Student: How does a minibinder cover a patch of leucines and valines bordered by charged side chains and loop backbone? The target is a predicted transcriptional regulator from Luteibacter.

Target: MILSDTEMDVLKALWEHSPQSARELHDVLAERTGWAVSTTRTVLERMRQKELVVRDESHGLAVFSPARSKIEVLGESLDHLFRHVLEVSGNVPLSALTGSALLDEKELSELERMLNRRKRRP

Starting binder: SKKMEEIVAGVNKFDEGLLKVILDILEHNLKNGLLKHKSEEEIETVKKIIRRTKIVLKGIEEYERRQ

Tutor: All structures and binding effects here come from computation, not measurement. Swapped residues are always the binder's, and the residues they touch are the target's.

Student: Val21 grazes target Leu102. Is binding preserved, improved or reduced following V21A?

Tutor: Preserved, by prediction. Alanine has no lasting contact, suggesting that this light touch adds little. The start remains the incumbent, the design that only an improvement replaces.

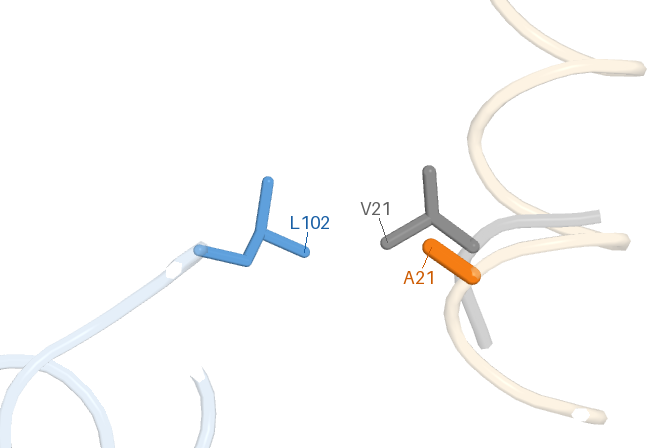
V21A beside target Leu102, with the old side chain gray, the new one orange and target residues blue. Each close-up shows one of several predicted models, with close polar atoms joined by dashes; the text follows the consensus of the predictions, so the two can differ.

Student: Lys13 brushes Asp5, while Asp15, Ile22 and Thr45 meet Leu81, Leu78 and Pro93, respectively. Does K13R+D15P+I22R+T45S outperform the incumbent?

Tutor: No, it is predicted to fall far short, with no reliable pose. Proline may disrupt the second helix, and arginine brings charge to a nonpolar patch, but neither swap is isolated.

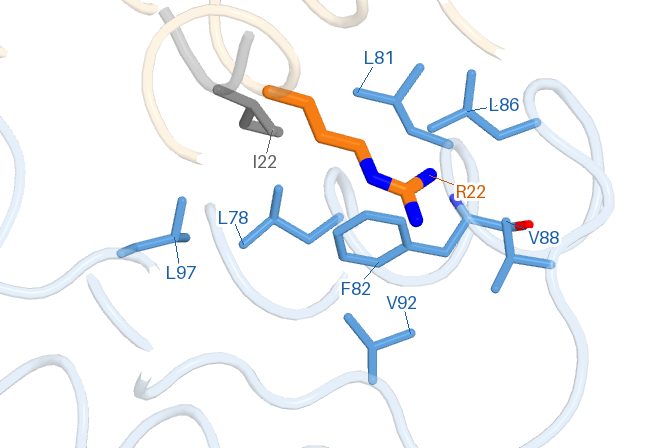
I22R overlaid on the earlier pose, near target Leu78, Phe82 and Leu97.

Student: Lys3 forms a salt bridge with Glu87, Phe14 meets Met8, Glu42 meets Pro93, and Thr53 grazes Leu86. How does K3A+F14W+E42G+T53W look?

Tutor: Poor; modelled binding deteriorates sharply. Placement is uncertain, so crowding by the tryptophans and loss of the bridge are only possible explanations.

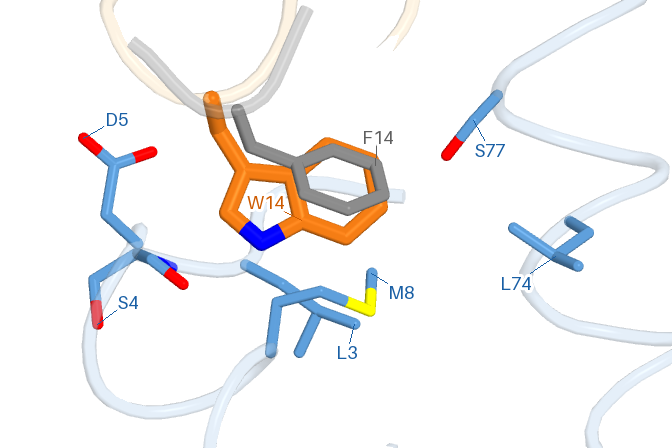
F14W on the earlier pose, near target Met8 and Leu74.

Student: Lys13 grazes Asp5, Asp15 touches Leu81, Leu19 touches Leu81 and Leu86, and Asn29 hydrogen-bonds to the backbone of Ala96 and Thr98. Evaluate K13H+D15F+L19F+N29H: better, worse or equivalent?

Tutor: A far worse predicted binder, without a dependable pose. The rings may not fit where smaller side chains sit.

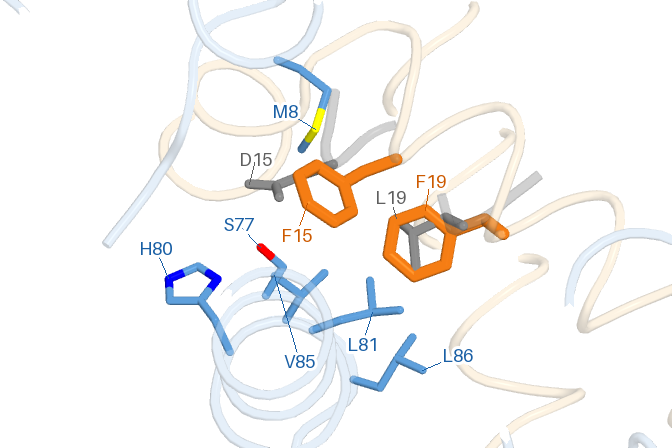
D15F+L19F near target Leu81, Val85 and Leu86.

Student: Phe14, in the second helix, rests against Met8. What happens to binding following F14M?

Tutor: Predicted binding is reduced. Methionine still meets Met8, but binder Leu18 loses target Leu78, so the cost may lie in shifted packing nearby.

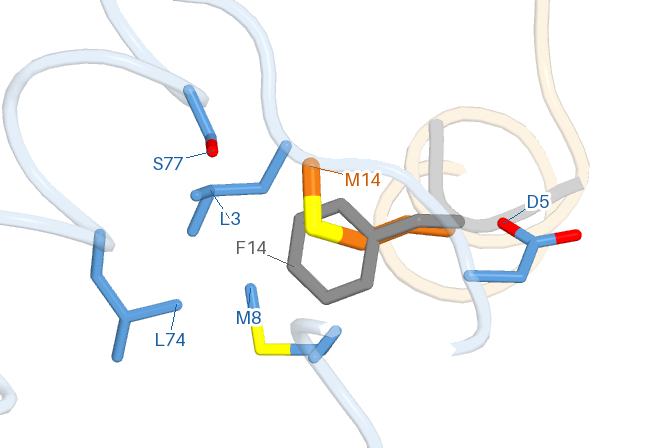
F14M near target Met8 and Leu74.

Student: Lys3 pairs with Glu87, Asn12 brushes Leu3, Leu18 contacts Leu78 and Leu81, and Ile49 contacts Phe82 and Val88. Does K3M+N12Y+L18I+I49A beat the incumbent?

Tutor: No, it is computed to do much worse, and cannot be placed reliably. Reshaping Leu18 and shortening Ile49 could leave gaps against the nonpolar surface.

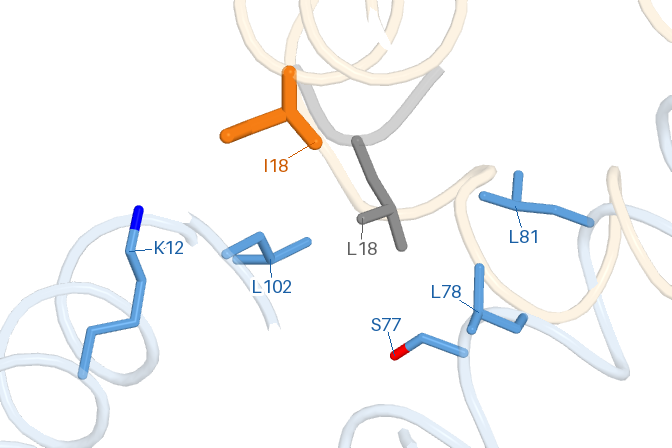
L18I on the earlier pose, near target Leu78 and Leu81.

Student: Leu18 lies against Leu78 and Leu81, Asn29 hydrogen-bonds to target backbone, Lys38 to Ser95, and Val56 meets Val85. How does L18R+N29R+K38A+V56A look?

Tutor: Poor; expected binding drops steeply, with no credible pose. Arginine among leucines is a plausible cause, as are lost hydrogen bonds.

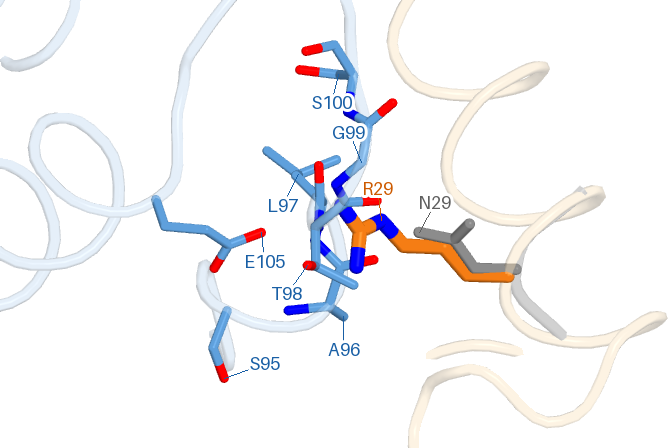
N29R on the earlier pose, near target Ala96 and Thr98.

Student: Lys3, Asn29 and Lys38 make those polar links, and Glu42 touches Pro93. Is K3E+N29D+K38S+E42I better, worse or equivalent?

Tutor: Worse, by prediction. The links disappear, and Asp29 and Ile42 only graze the target. Unlike asparagine, charged aspartate has no side-chain hydrogen to offer a backbone carbonyl. Gains elsewhere, including a salt bridge from binder Arg52 to Glu87, apparently cannot compensate.

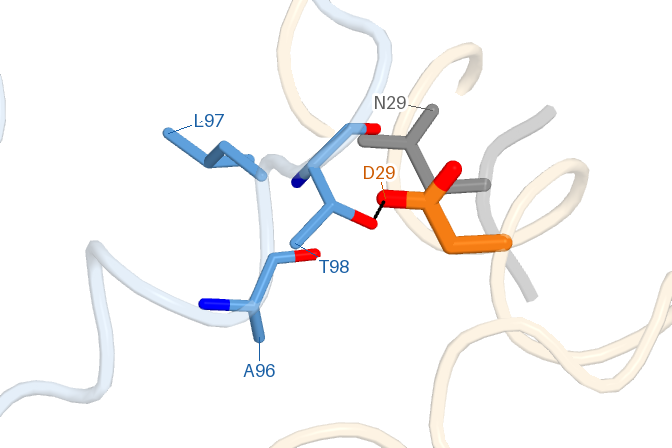
N29D near target Ala96, Leu97 and Thr98.

Student: Leu18 sits against Leu78 and Leu81. Is binding preserved, improved or reduced following L18Y alone?

Tutor: Greatly reduced in the model. Tyrosine keeps Leu81 but trades Leu78 for Leu74 and Ser77. Its rigid, hydroxyl-bearing ring probably suits this spot less than an aliphatic chain does.

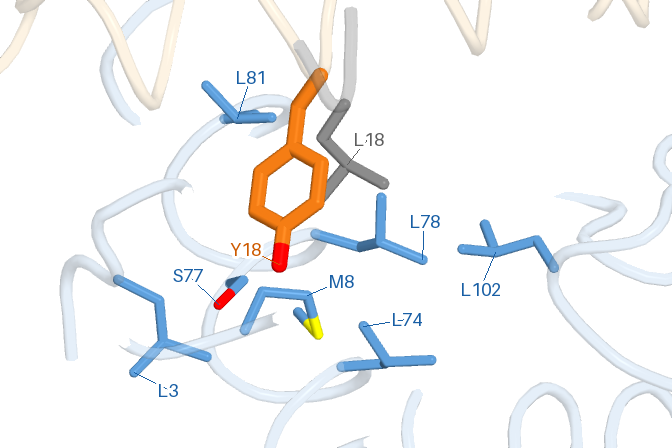
L18Y among target Leu74, Ser77, Leu78 and Leu81.

Student: Lys13 only brushes Asp5. Does K13G outperform the incumbent?

Tutor: No, predicted performance is on par. Glycine makes no stable contact, so the lysine side chain seems dispensable.

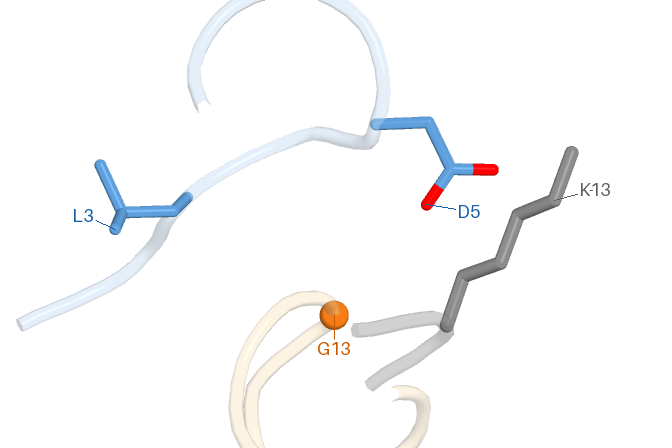
K13G near target Leu3 and Asp5.

Student: Asp15, in the second helix, lies against Leu81. How does D15L look?

Tutor: Promising: predicted binding improves, and this becomes the incumbent. Leucine keeps Leu81 and adds Ile2, while binder Ile22 gains Leu97. It likely avoids the cost of stripping water from a charge beside nonpolar residues.

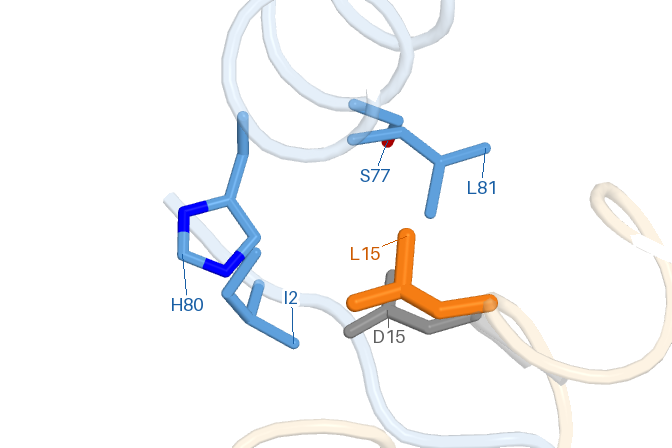
D15L near target Ile2 and Leu81.

Student: Lys3, in the first helix, pairs with Glu87. Evaluate K3R: better, worse or equivalent?

Tutor: Equivalent as computed, so lysine stays. Arginine keeps the salt bridge, suggesting that either positive side chain serves.

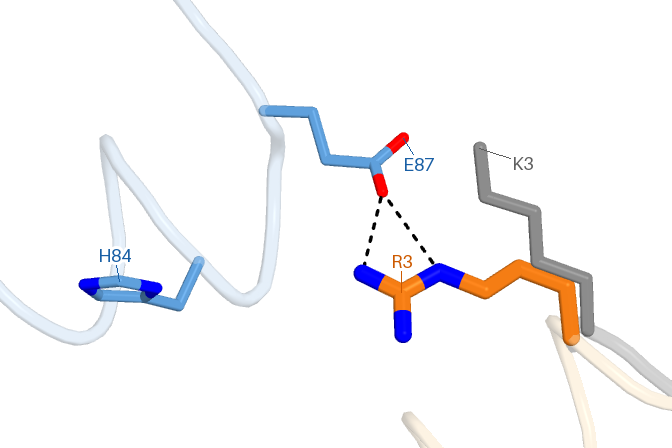
K3R near target His84 and Glu87.

Student: Besides the Lys3 bridge, Ile7 meets Val85, Asn12 now hydrogen-bonds to the Leu3 backbone, and Phe14 touches Met8 while its backbone bonds to Asp5. How does binding fare following K3Q+I7R+N12L+F14L?

Tutor: It is predicted to fall heavily, with no trustworthy pose. Charge beside Val85 or lost polar links could be responsible.

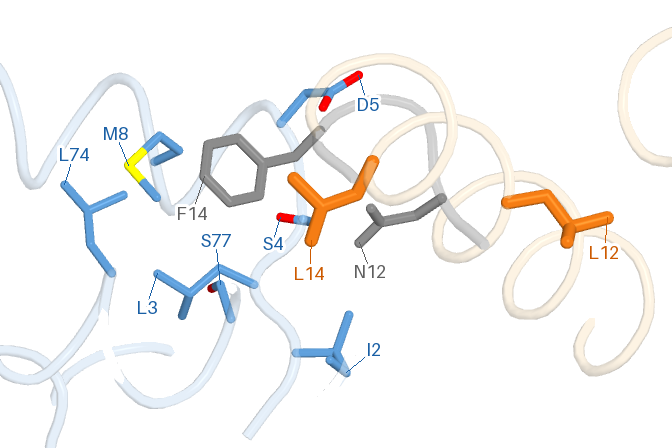
N12L+F14L on the earlier pose, near target Leu3, Asp5 and Met8.

Student: Phe14 has those same partners, Leu19 meets Leu81 and Leu86, Val21 meets Leu102, and Val56 meets Val85. Does F14K+L19R+V21I+V56G outperform the incumbent?

Tutor: No, it underperforms badly in the prediction, and its placement is unresolved. Arg19 may bury a charge, and Gly56 may loosen the third helix.

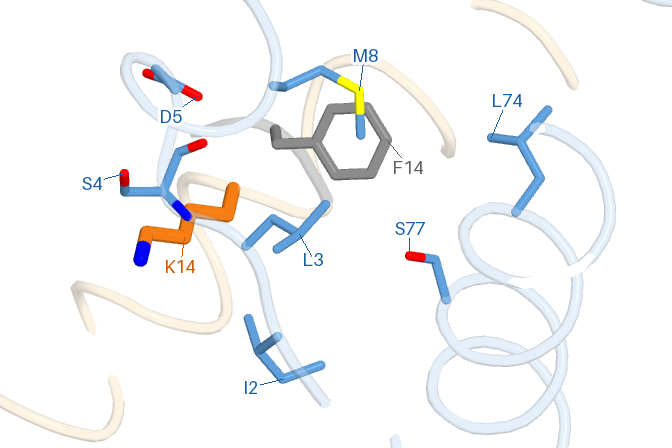
F14K on the earlier pose, near target Asp5 and Met8.

Student: Phe14 and Val21 sit as before, Ile25 touches Leu97 and Ser100, and Asn32 has no regular partner. How does F14N+V21I+I25T+N32K look?

Tutor: Promising: modelled binding improves, and all four swaps join the incumbent. Their partners are unchanged, while binder Leu15 gains Ser77. Isoleucine may cover Leu102 better, but the contacts do not clearly explain the gain, and this trial isolates no swap.

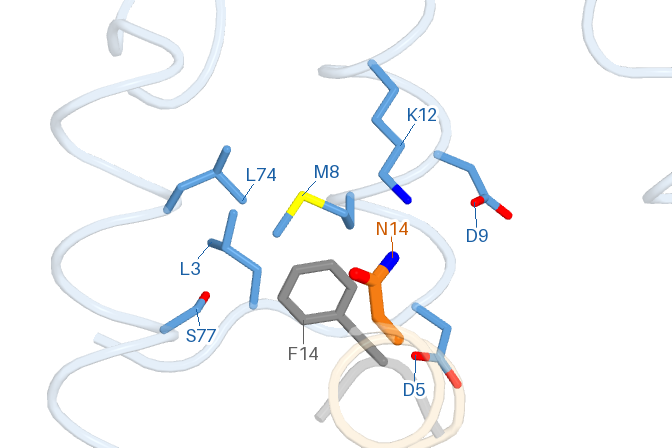
F14N near target Asp5 and Met8.

Student: Leu18 now meets Leu74, Leu81 and Leu102; Ile22 meets Leu97; Thr45 meets Pro93; and Arg52 hydrogen-bonds to the backbone of Leu86 and Glu87. Is L18M+I22L+T45E+R52S better, worse or equivalent?

Tutor: Equivalent by prediction, so the incumbent stands. Met18 adds Ser77 and Leu78, Leu22 adds Phe82, and Glu45 bonds to the Gly90 backbone. These gains may offset the hydrogen bonds that Ser52 lacks.

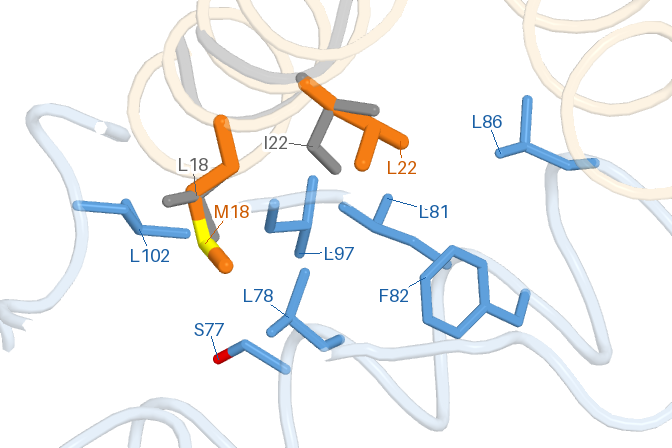
L18M+I22L near target Leu78, Phe82 and Leu97.

Student: Lys3 and Arg52 hold their polar links, Leu15 meets Ser77 and Leu81, and Thr25 meets Leu97 and Ser100. Is binding preserved, improved or reduced following K3V+L15I+T25I+R52S?

Tutor: Sharply reduced, as computed. Ile25 keeps the same partners, but Ile15 only skims the surface, and the polar links at positions 3 and 52 vanish. Those losses probably add up.

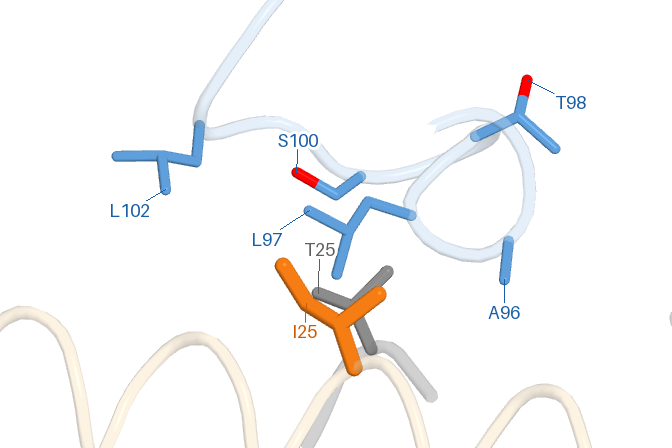
T25I near target Leu97 and Ser100.

Student: Which design is best overall?

Tutor: The one carrying F14N+D15L+V21I+I25T+N32K, predicted to bind far better than the start, with a confidently modelled interface.

Its sequence: SKKMEEIVAGVNKNLEGLLKIILDTLEHNLKKGLLKHKSEEEIETVKKIIRRTKIVLKGIEEYERRQ

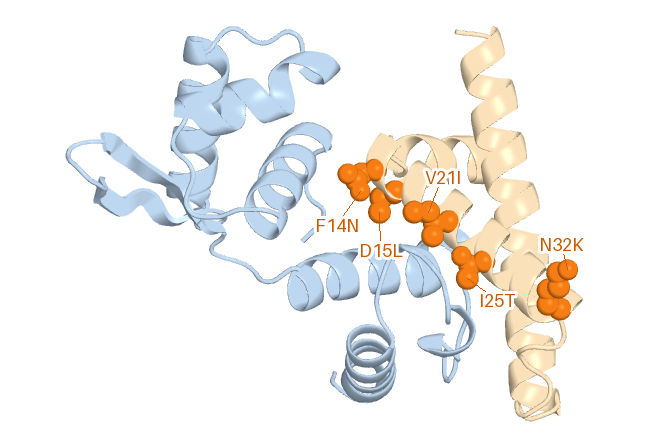
The final complex, with the target pale blue, the binder pale orange and side chains changed from the start as orange spheres.

Student: What does this target want from a binder?

Tutor: The predictions favor aliphatic side chains facing its leucines: binder Leu15, Leu18, Leu19, Ile21, Ile22 and Leu26, flanked by Ile7, Ile49 and Val56. Single swaps support leucine at 15 and 18 most directly. Around that core, they favor a positive residue at 3 for target Glu87, and hydrogen bonds from binder Asn29, Lys38 and Arg52, though that evidence comes mostly from combined swaps. Binder positions 14 and 25 can accept small polar residues. The predictions argue against tyrosine at 18 and, less directly, against charges in the core, proline in the second helix and shedding several polar links at once.